Biochemist: The starting design is an 86-residue minibinder against adenosylcobinamide kinase from Bacillota.

Target: MRFVIGGADSGKRDFVRENYGIDEILMADYDSVLTAKAVYGFHIFIKKLMADGKDIVAVIDEISEENHDITIISTEIGYGVVPMDKGDREWRETVGRTCCYIAKKADEVVRVVCGVGNRIK

Binder: SEFERTLEGFMKIKKEYEGKFEKILLAKLGKKLSEEEIQAALEQAKGSFMMVVIRGMAQNRTEAQVRRSFQDEVDELMAHLEAAAA

The two are predicted to dock like this:
Amino acid sequence: MRFVIGGADSGKRDFVRENYGIDEILMADYDSVLTAKAVYGFHIFIKKLMADGKDIVAVIDEISEENHDITIISTEIGYGVVPMDKGDREWRETVGRTCCYIAKKADEVVRVVCGVGNRIK
Amino acid sequence: SEFERTLEGFMKIKKEYEGKFEKILLAKLGKKLSEEEIQAALEQAKGSFMMVVIRGMAQNRTEAQVRRSFQDEVDELMAHLEAAAA
Repeated sequence: MRFVIGGADSGKRDFVRENYGIDEILMADYDSVLTAKAVYGFHIFIKKLMADGKDIVAVIDEISEENHDITIISTEIGYGVVPMDKGDREWRETVGRTCCYIAKKADEVVRVVCGVGNRIK
Repeated sequence: SEFERTLEGFMKIKKEYEGKFEKILLAKLGKKLSEEEIQAALEQAKGSFMMVVIRGMAQNRTEAQVRRSFQDEVDELMAHLEAAAA
């Protein structure tokens, strides 16, 4: 499992296409996370999991077991925006905590800044 | 689990450094920045501090190493904000 994180518009999807040879990157949802070579928008998928009352750790474990080679792309949430309601603050915290779990579980973790990948793990 | 205990330990340190950053920010720039600018800086710091935790978990860092990284991040954020406010 590979994890790619960075700010909005940091060039994450282009980085994945160019460096891993993955040409189809699907929006993360219940089906794509189990079948795709790469998914984007994982922070939005976490919001969906929260709304659906899912056990997020269990979902990540299922992804790792059924789609071991997945590349997961997520946006870093929190830069330059003040959340106006409690739901957005809970979402940002949950995304951060989930990213910690994915980063621990993944074989490779890369942060993309201005189109440049920096290997964290 | 060990993961959960480690993560909660790092998150407690994160909250400690959020408070430390807020105190330093208000002390040095509280008269120069609007209330809106102060809140934006606090939210930016929370995002940067979450990246410290994510890296710490990914790299199996100790709490001592994570504390050093938080202090470095506070210093860098304050230097940036002070330069921008000058």

How does it sit?

Structural biologist: All structures and binding effects here are computed predictions, not measurements. The binder's first two helices lie against a target helix, with binder Phe3, Leu7, Val53, Ile54 and Met57 surrounding target Cys100. Binder Glu8 and Glu43 form salt bridges with target Arg97 and Arg92, respectively, and the second helix also reaches the target's strands. Each mutant is compared with the template, meaning the best design so far.

Biochemist: What does N60K do, in the loop after the second helix?

Structural biologist: It is predicted to be strongly deleterious. Asn60 hydrogen-bonds to target Lys104, and the mutant cannot be placed reliably. Lysine probably replaces a hydrogen-bond acceptor with a repelling positive charge.

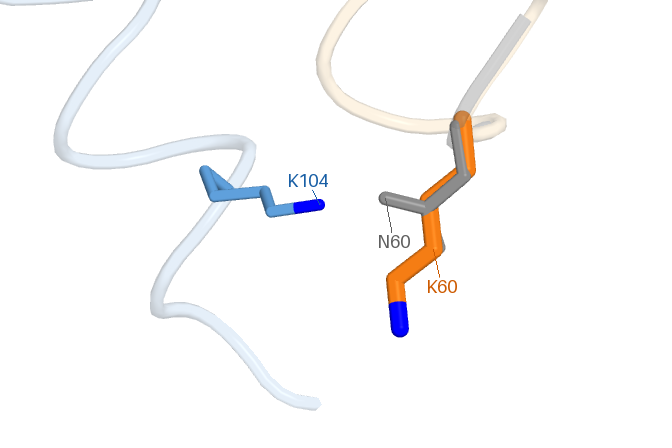
N60K laid onto the template's pose, with the old side chain gray, the new one orange and target Lys104 blue. The close-ups each come from a single predicted structure, whose polar contacts are dashed; some don't hold up in repeat predictions, and the text doesn't count them.

Biochemist: And V53I, in the second helix?

Structural biologist: That swap is predicted to be neutral, so Val53 stays. Both side chains rest against target Cys100, and the extra carbon brings no apparent gain.

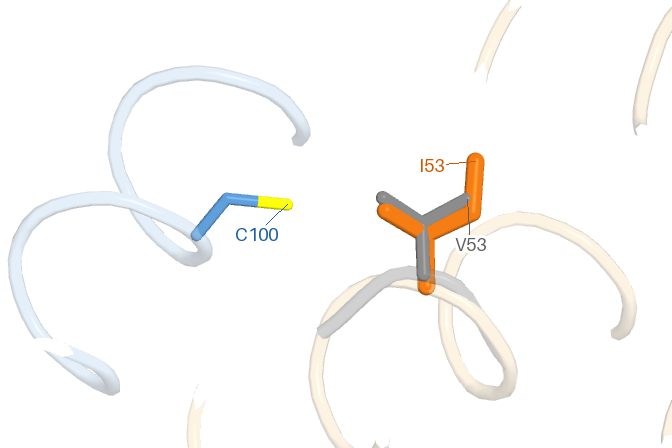
V53I beside target Cys100.

Biochemist: What about N60R?

Structural biologist: The modelled interaction gets much weaker. No dependable binding arrangement emerges. Like lysine, arginine is positive and cannot accept the hydrogen bond from target Lys104, which suggests a shared cause.

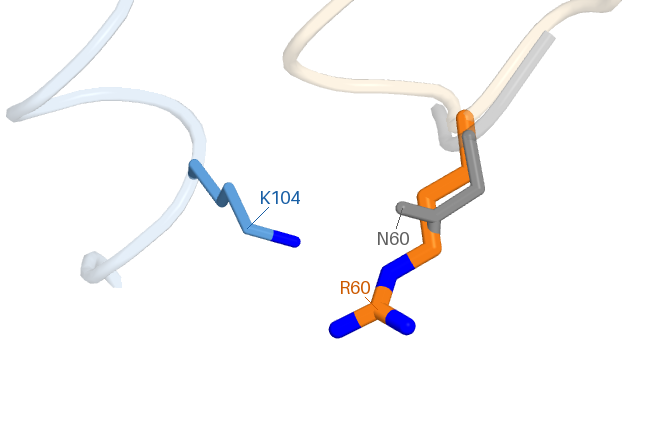
N60R beside target Lys104.

Biochemist: How does E8T fare, in the first helix?

Structural biologist: It is predicted to be highly deleterious. Glu8 pairs with target Arg97, whereas threonine is short and uncharged. Losing that salt bridge is the likely cause, though the mutant's placement is too uncertain to read contacts from.

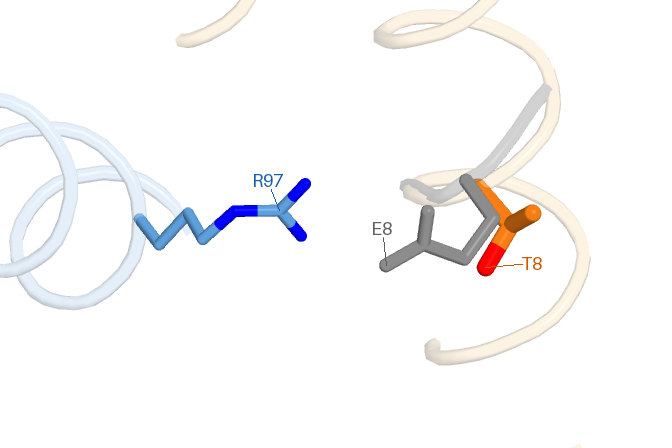
E8T overlaid on the template's pose, with target Arg97.

Biochemist: And M57I, near the end of the second helix?

Structural biologist: The modelled interaction gets stronger, and this mutant becomes the template. Ile57 keeps methionine's contact with target Cys100 and adds target Lys104, although binder Ala58 loses touch with target Ala103. The branched, less flexible side chain may fit better against the lysine's hydrocarbon stem.

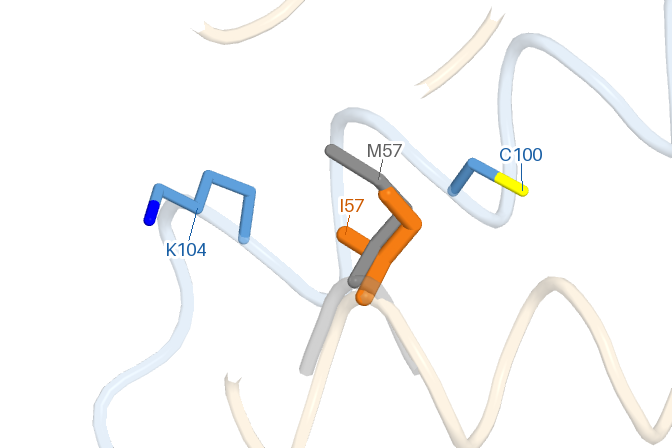
M57I with target Cys100 and Lys104.

Biochemist: What happens with F10H, in the first helix?

Structural biologist: It is predicted to be beneficial and is carried forward. Neither phenylalanine nor the more polar histidine touches the target consistently, so the contacts don't explain the gain.

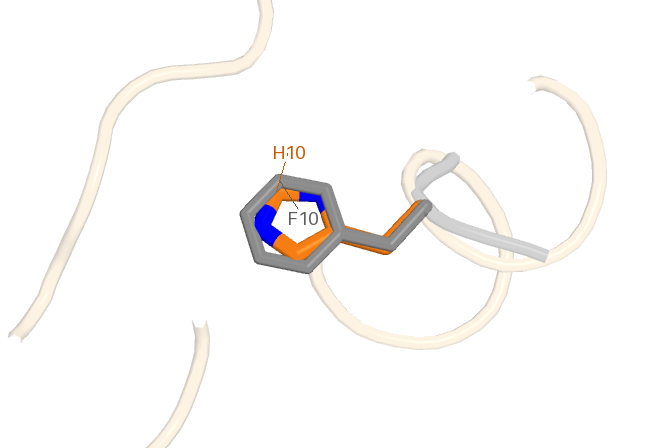
F10H, with no target residue near enough to draw.

Biochemist: And E43Q, in the second helix?

Structural biologist: The modelled interaction weakens. In the template, Glu43 lies against target loop residues Val81, Val82 and Pro83 while pairing with target Arg92. Gln43 trades all that for contact with target Met84. The two side chains are similar in size, so the missing charge probably matters.

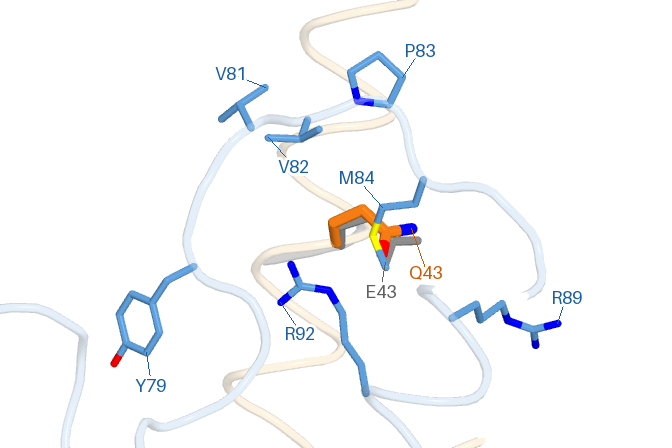
E43Q with target Tyr79, Val81 through Met84, Arg89 and Arg92.

Biochemist: What does R68Q do, in the third helix?

Structural biologist: This swap is predicted to be beneficial, and it joins the template. It removes a positive charge, but neither residue has a lasting target contact to account for the improvement.

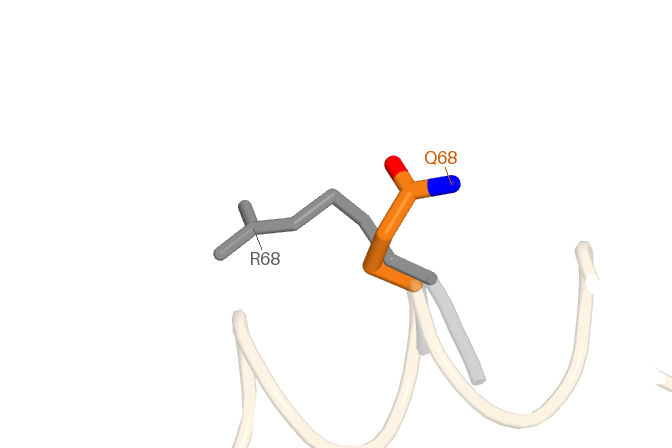
R68Q, with no target residue within drawing range.

Biochemist: How about V52A, in the second helix?

Structural biologist: The modelled interaction is essentially unchanged, and Val52 stays. Neither side chain engages the target steadily. Elsewhere, binder Glu43 gains contact with target Gly80 and binder Ser48 hydrogen-bonds to target Tyr79, so added contacts need not mean a better design.

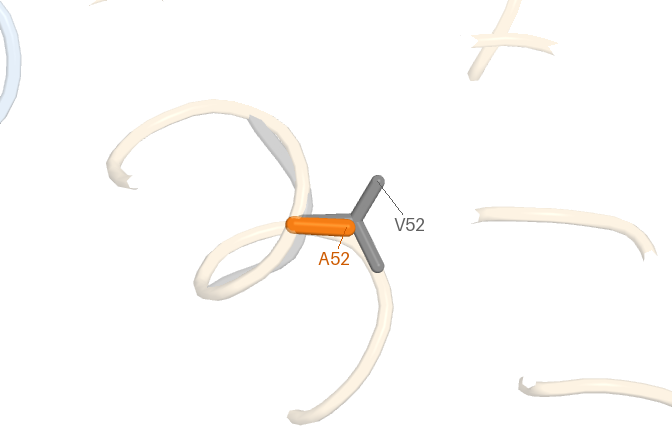
V52A, with no target residue close enough to show.

Biochemist: And F3T, at the start of the first helix?

Structural biologist: It is predicted to be severely deleterious. Phe3 spans target Cys100, Tyr101 and Lys104, while Thr3 reaches only Lys104. Binder Leu7 also loses target Arg97. A small polar side chain apparently cannot cover the patch that the ring does.

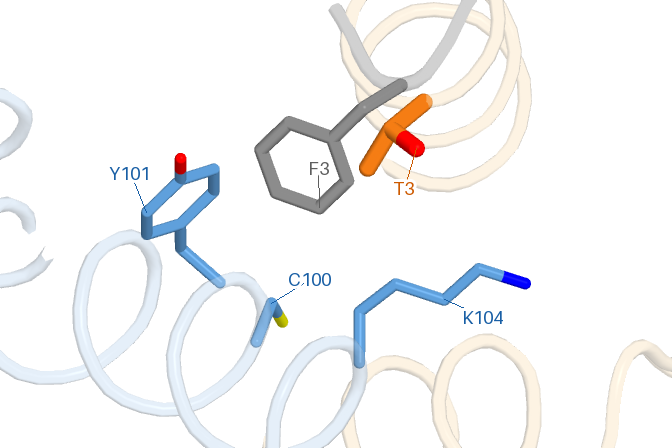
F3T with target Cys100, Tyr101 and Lys104.

Biochemist: What comes of E43W?

Structural biologist: The modelled interaction gets far weaker. Tryptophan keeps target Val82 and Pro83 and adds Arg89, but gives up Val81 and the Arg92 salt bridge. Extra bulk seems a poor substitute for the charge pair.

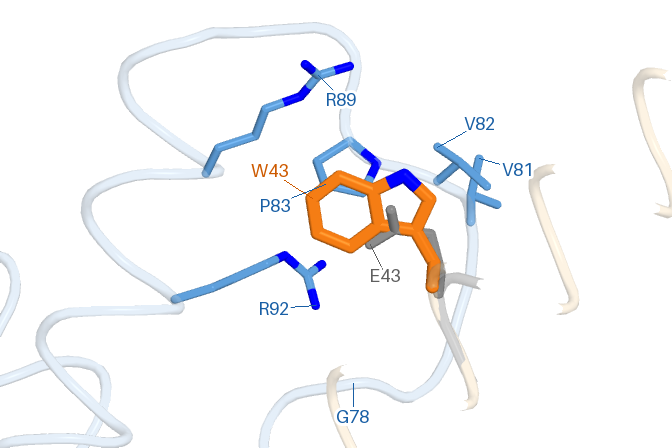
E43W with target Gly78, Val81, Val82, Pro83, Arg89 and Arg92.

Biochemist: And F3W?

Structural biologist: It is predicted to be deleterious, though less so than threonine. Trp3 retains target Tyr101 and Lys104 but misses Cys100. An aromatic ring seems useful here, with phenylalanine's size the better fit.

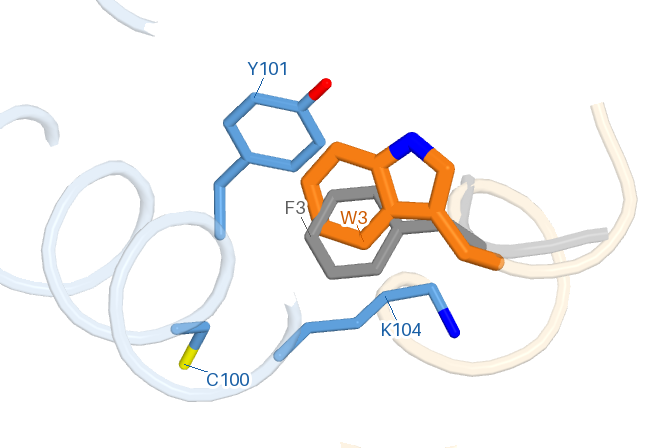
F3W with target Cys100, Tyr101 and Lys104.

Biochemist: What about A58R, late in the second helix?

Structural biologist: The modelled interaction weakens sharply. Ala58 sits against target Lys121, and the mutant has no trustworthy docked position. A long, positive side chain may both crowd the site and repel that lysine.

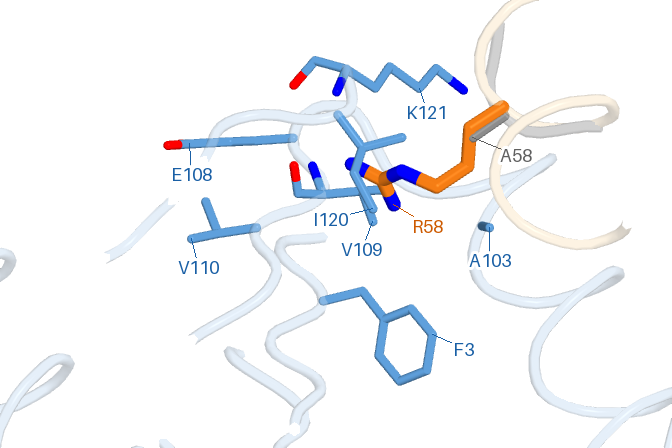
A58R superimposed on the template's pose, with target residues including Ala103, Ile120 and Lys121.

Biochemist: How does I54M do, in the same helix?

Structural biologist: It is predicted to be deleterious. Methionine keeps isoleucine's contacts with target Cys99 and Cys100 and also reaches target Ile5, but binder Glu43 loses target Val81 and Pro83. The longer side chain may shift the helix at the expense of those loop contacts.

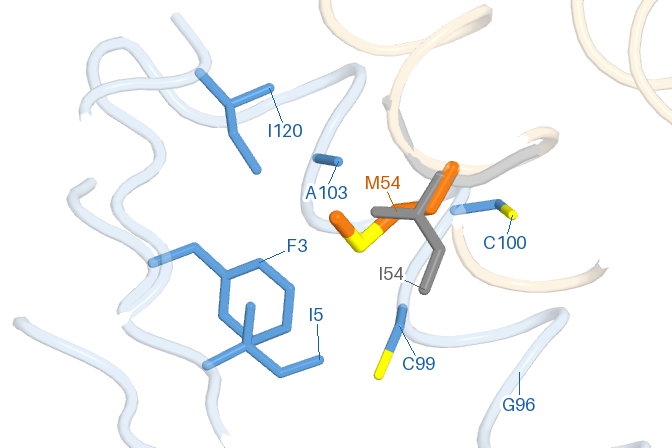
I54M among target residues including Ile5, Cys99 and Cys100.

Biochemist: And E43K?

Structural biologist: That mutant is predicted to be strongly deleterious. Lys43 retains only target Val82, and the reversed charge cannot pair with target Arg92. Glutamine, tryptophan and lysine all lose this bridge and all fare worse, which points to a need for an acid.

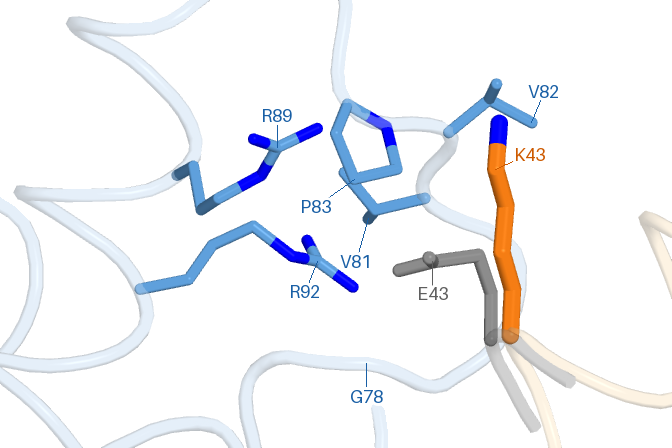
E43K with target Gly78, Val81, Val82, Pro83, Arg89 and Arg92.

Biochemist: What does A58V do?

Structural biologist: The modelled interaction gets much weaker. Valine adds target Ala103 and Ile120 to alanine's Lys121 contact, and binder Lys15 gains a salt bridge with target Glu93. However, binder Glu43, Val53 and Ile54 lose target Val81, Cys100 and Cys99, respectively. Taken with arginine, this suggests that extra bulk here unseats the second helix.

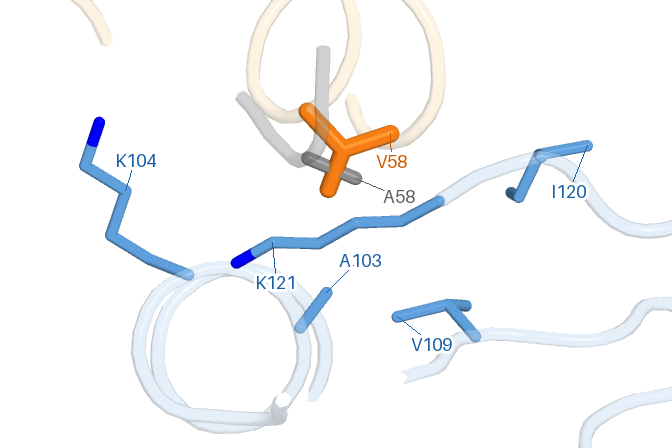
A58V with target Ala103, Lys104, Val109, Ile120 and Lys121.

Biochemist: Which design comes out best overall?

Structural biologist: The one carrying F10H+M57I+R68Q. Its modelled interaction is far stronger than the starting design's, and its interface is predicted with confidence.

Final sequence: SEFERTLEGHMKIKKEYEGKFEKILLAKLGKKLSEEEIQAALEQAKGSFMMVVIRGIAQNRTEAQVRQSFQDEVDELMAHLEAAAA

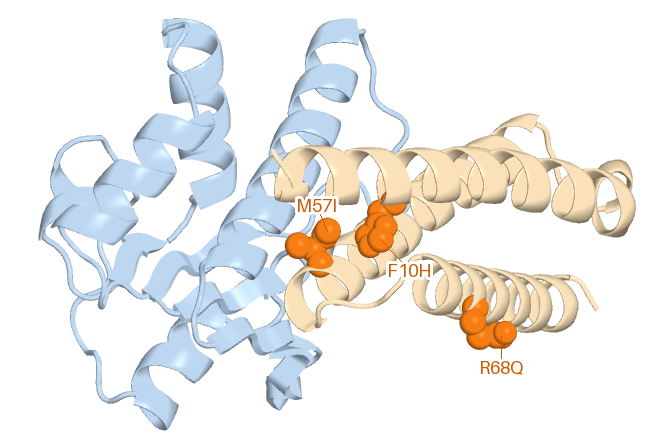
The final complex, with the target pale blue, the binder pale orange and the side chains changed by F10H+M57I+R68Q as orange spheres.

Biochemist: So what does this target want from a binder?

Structural biologist: The predictions favor a closely fitted hydrophobic cluster around target Cys100: on the binder, phenylalanine at position 3, isoleucine at 54 and 57, and valine or isoleucine at 53. Around it, they favor partners for the target's positive residues, with binder Glu8 facing Arg97, Glu43 facing Arg92 and Asn60 accepting a hydrogen bond from Lys104. Binder His10 and Gln68 are also preferred, for reasons the contacts leave open.

They argue against removing either acid, putting a positive charge at binder position 43 or 60, shrinking or enlarging Phe3, lengthening Ile54, or adding bulk at Ala58.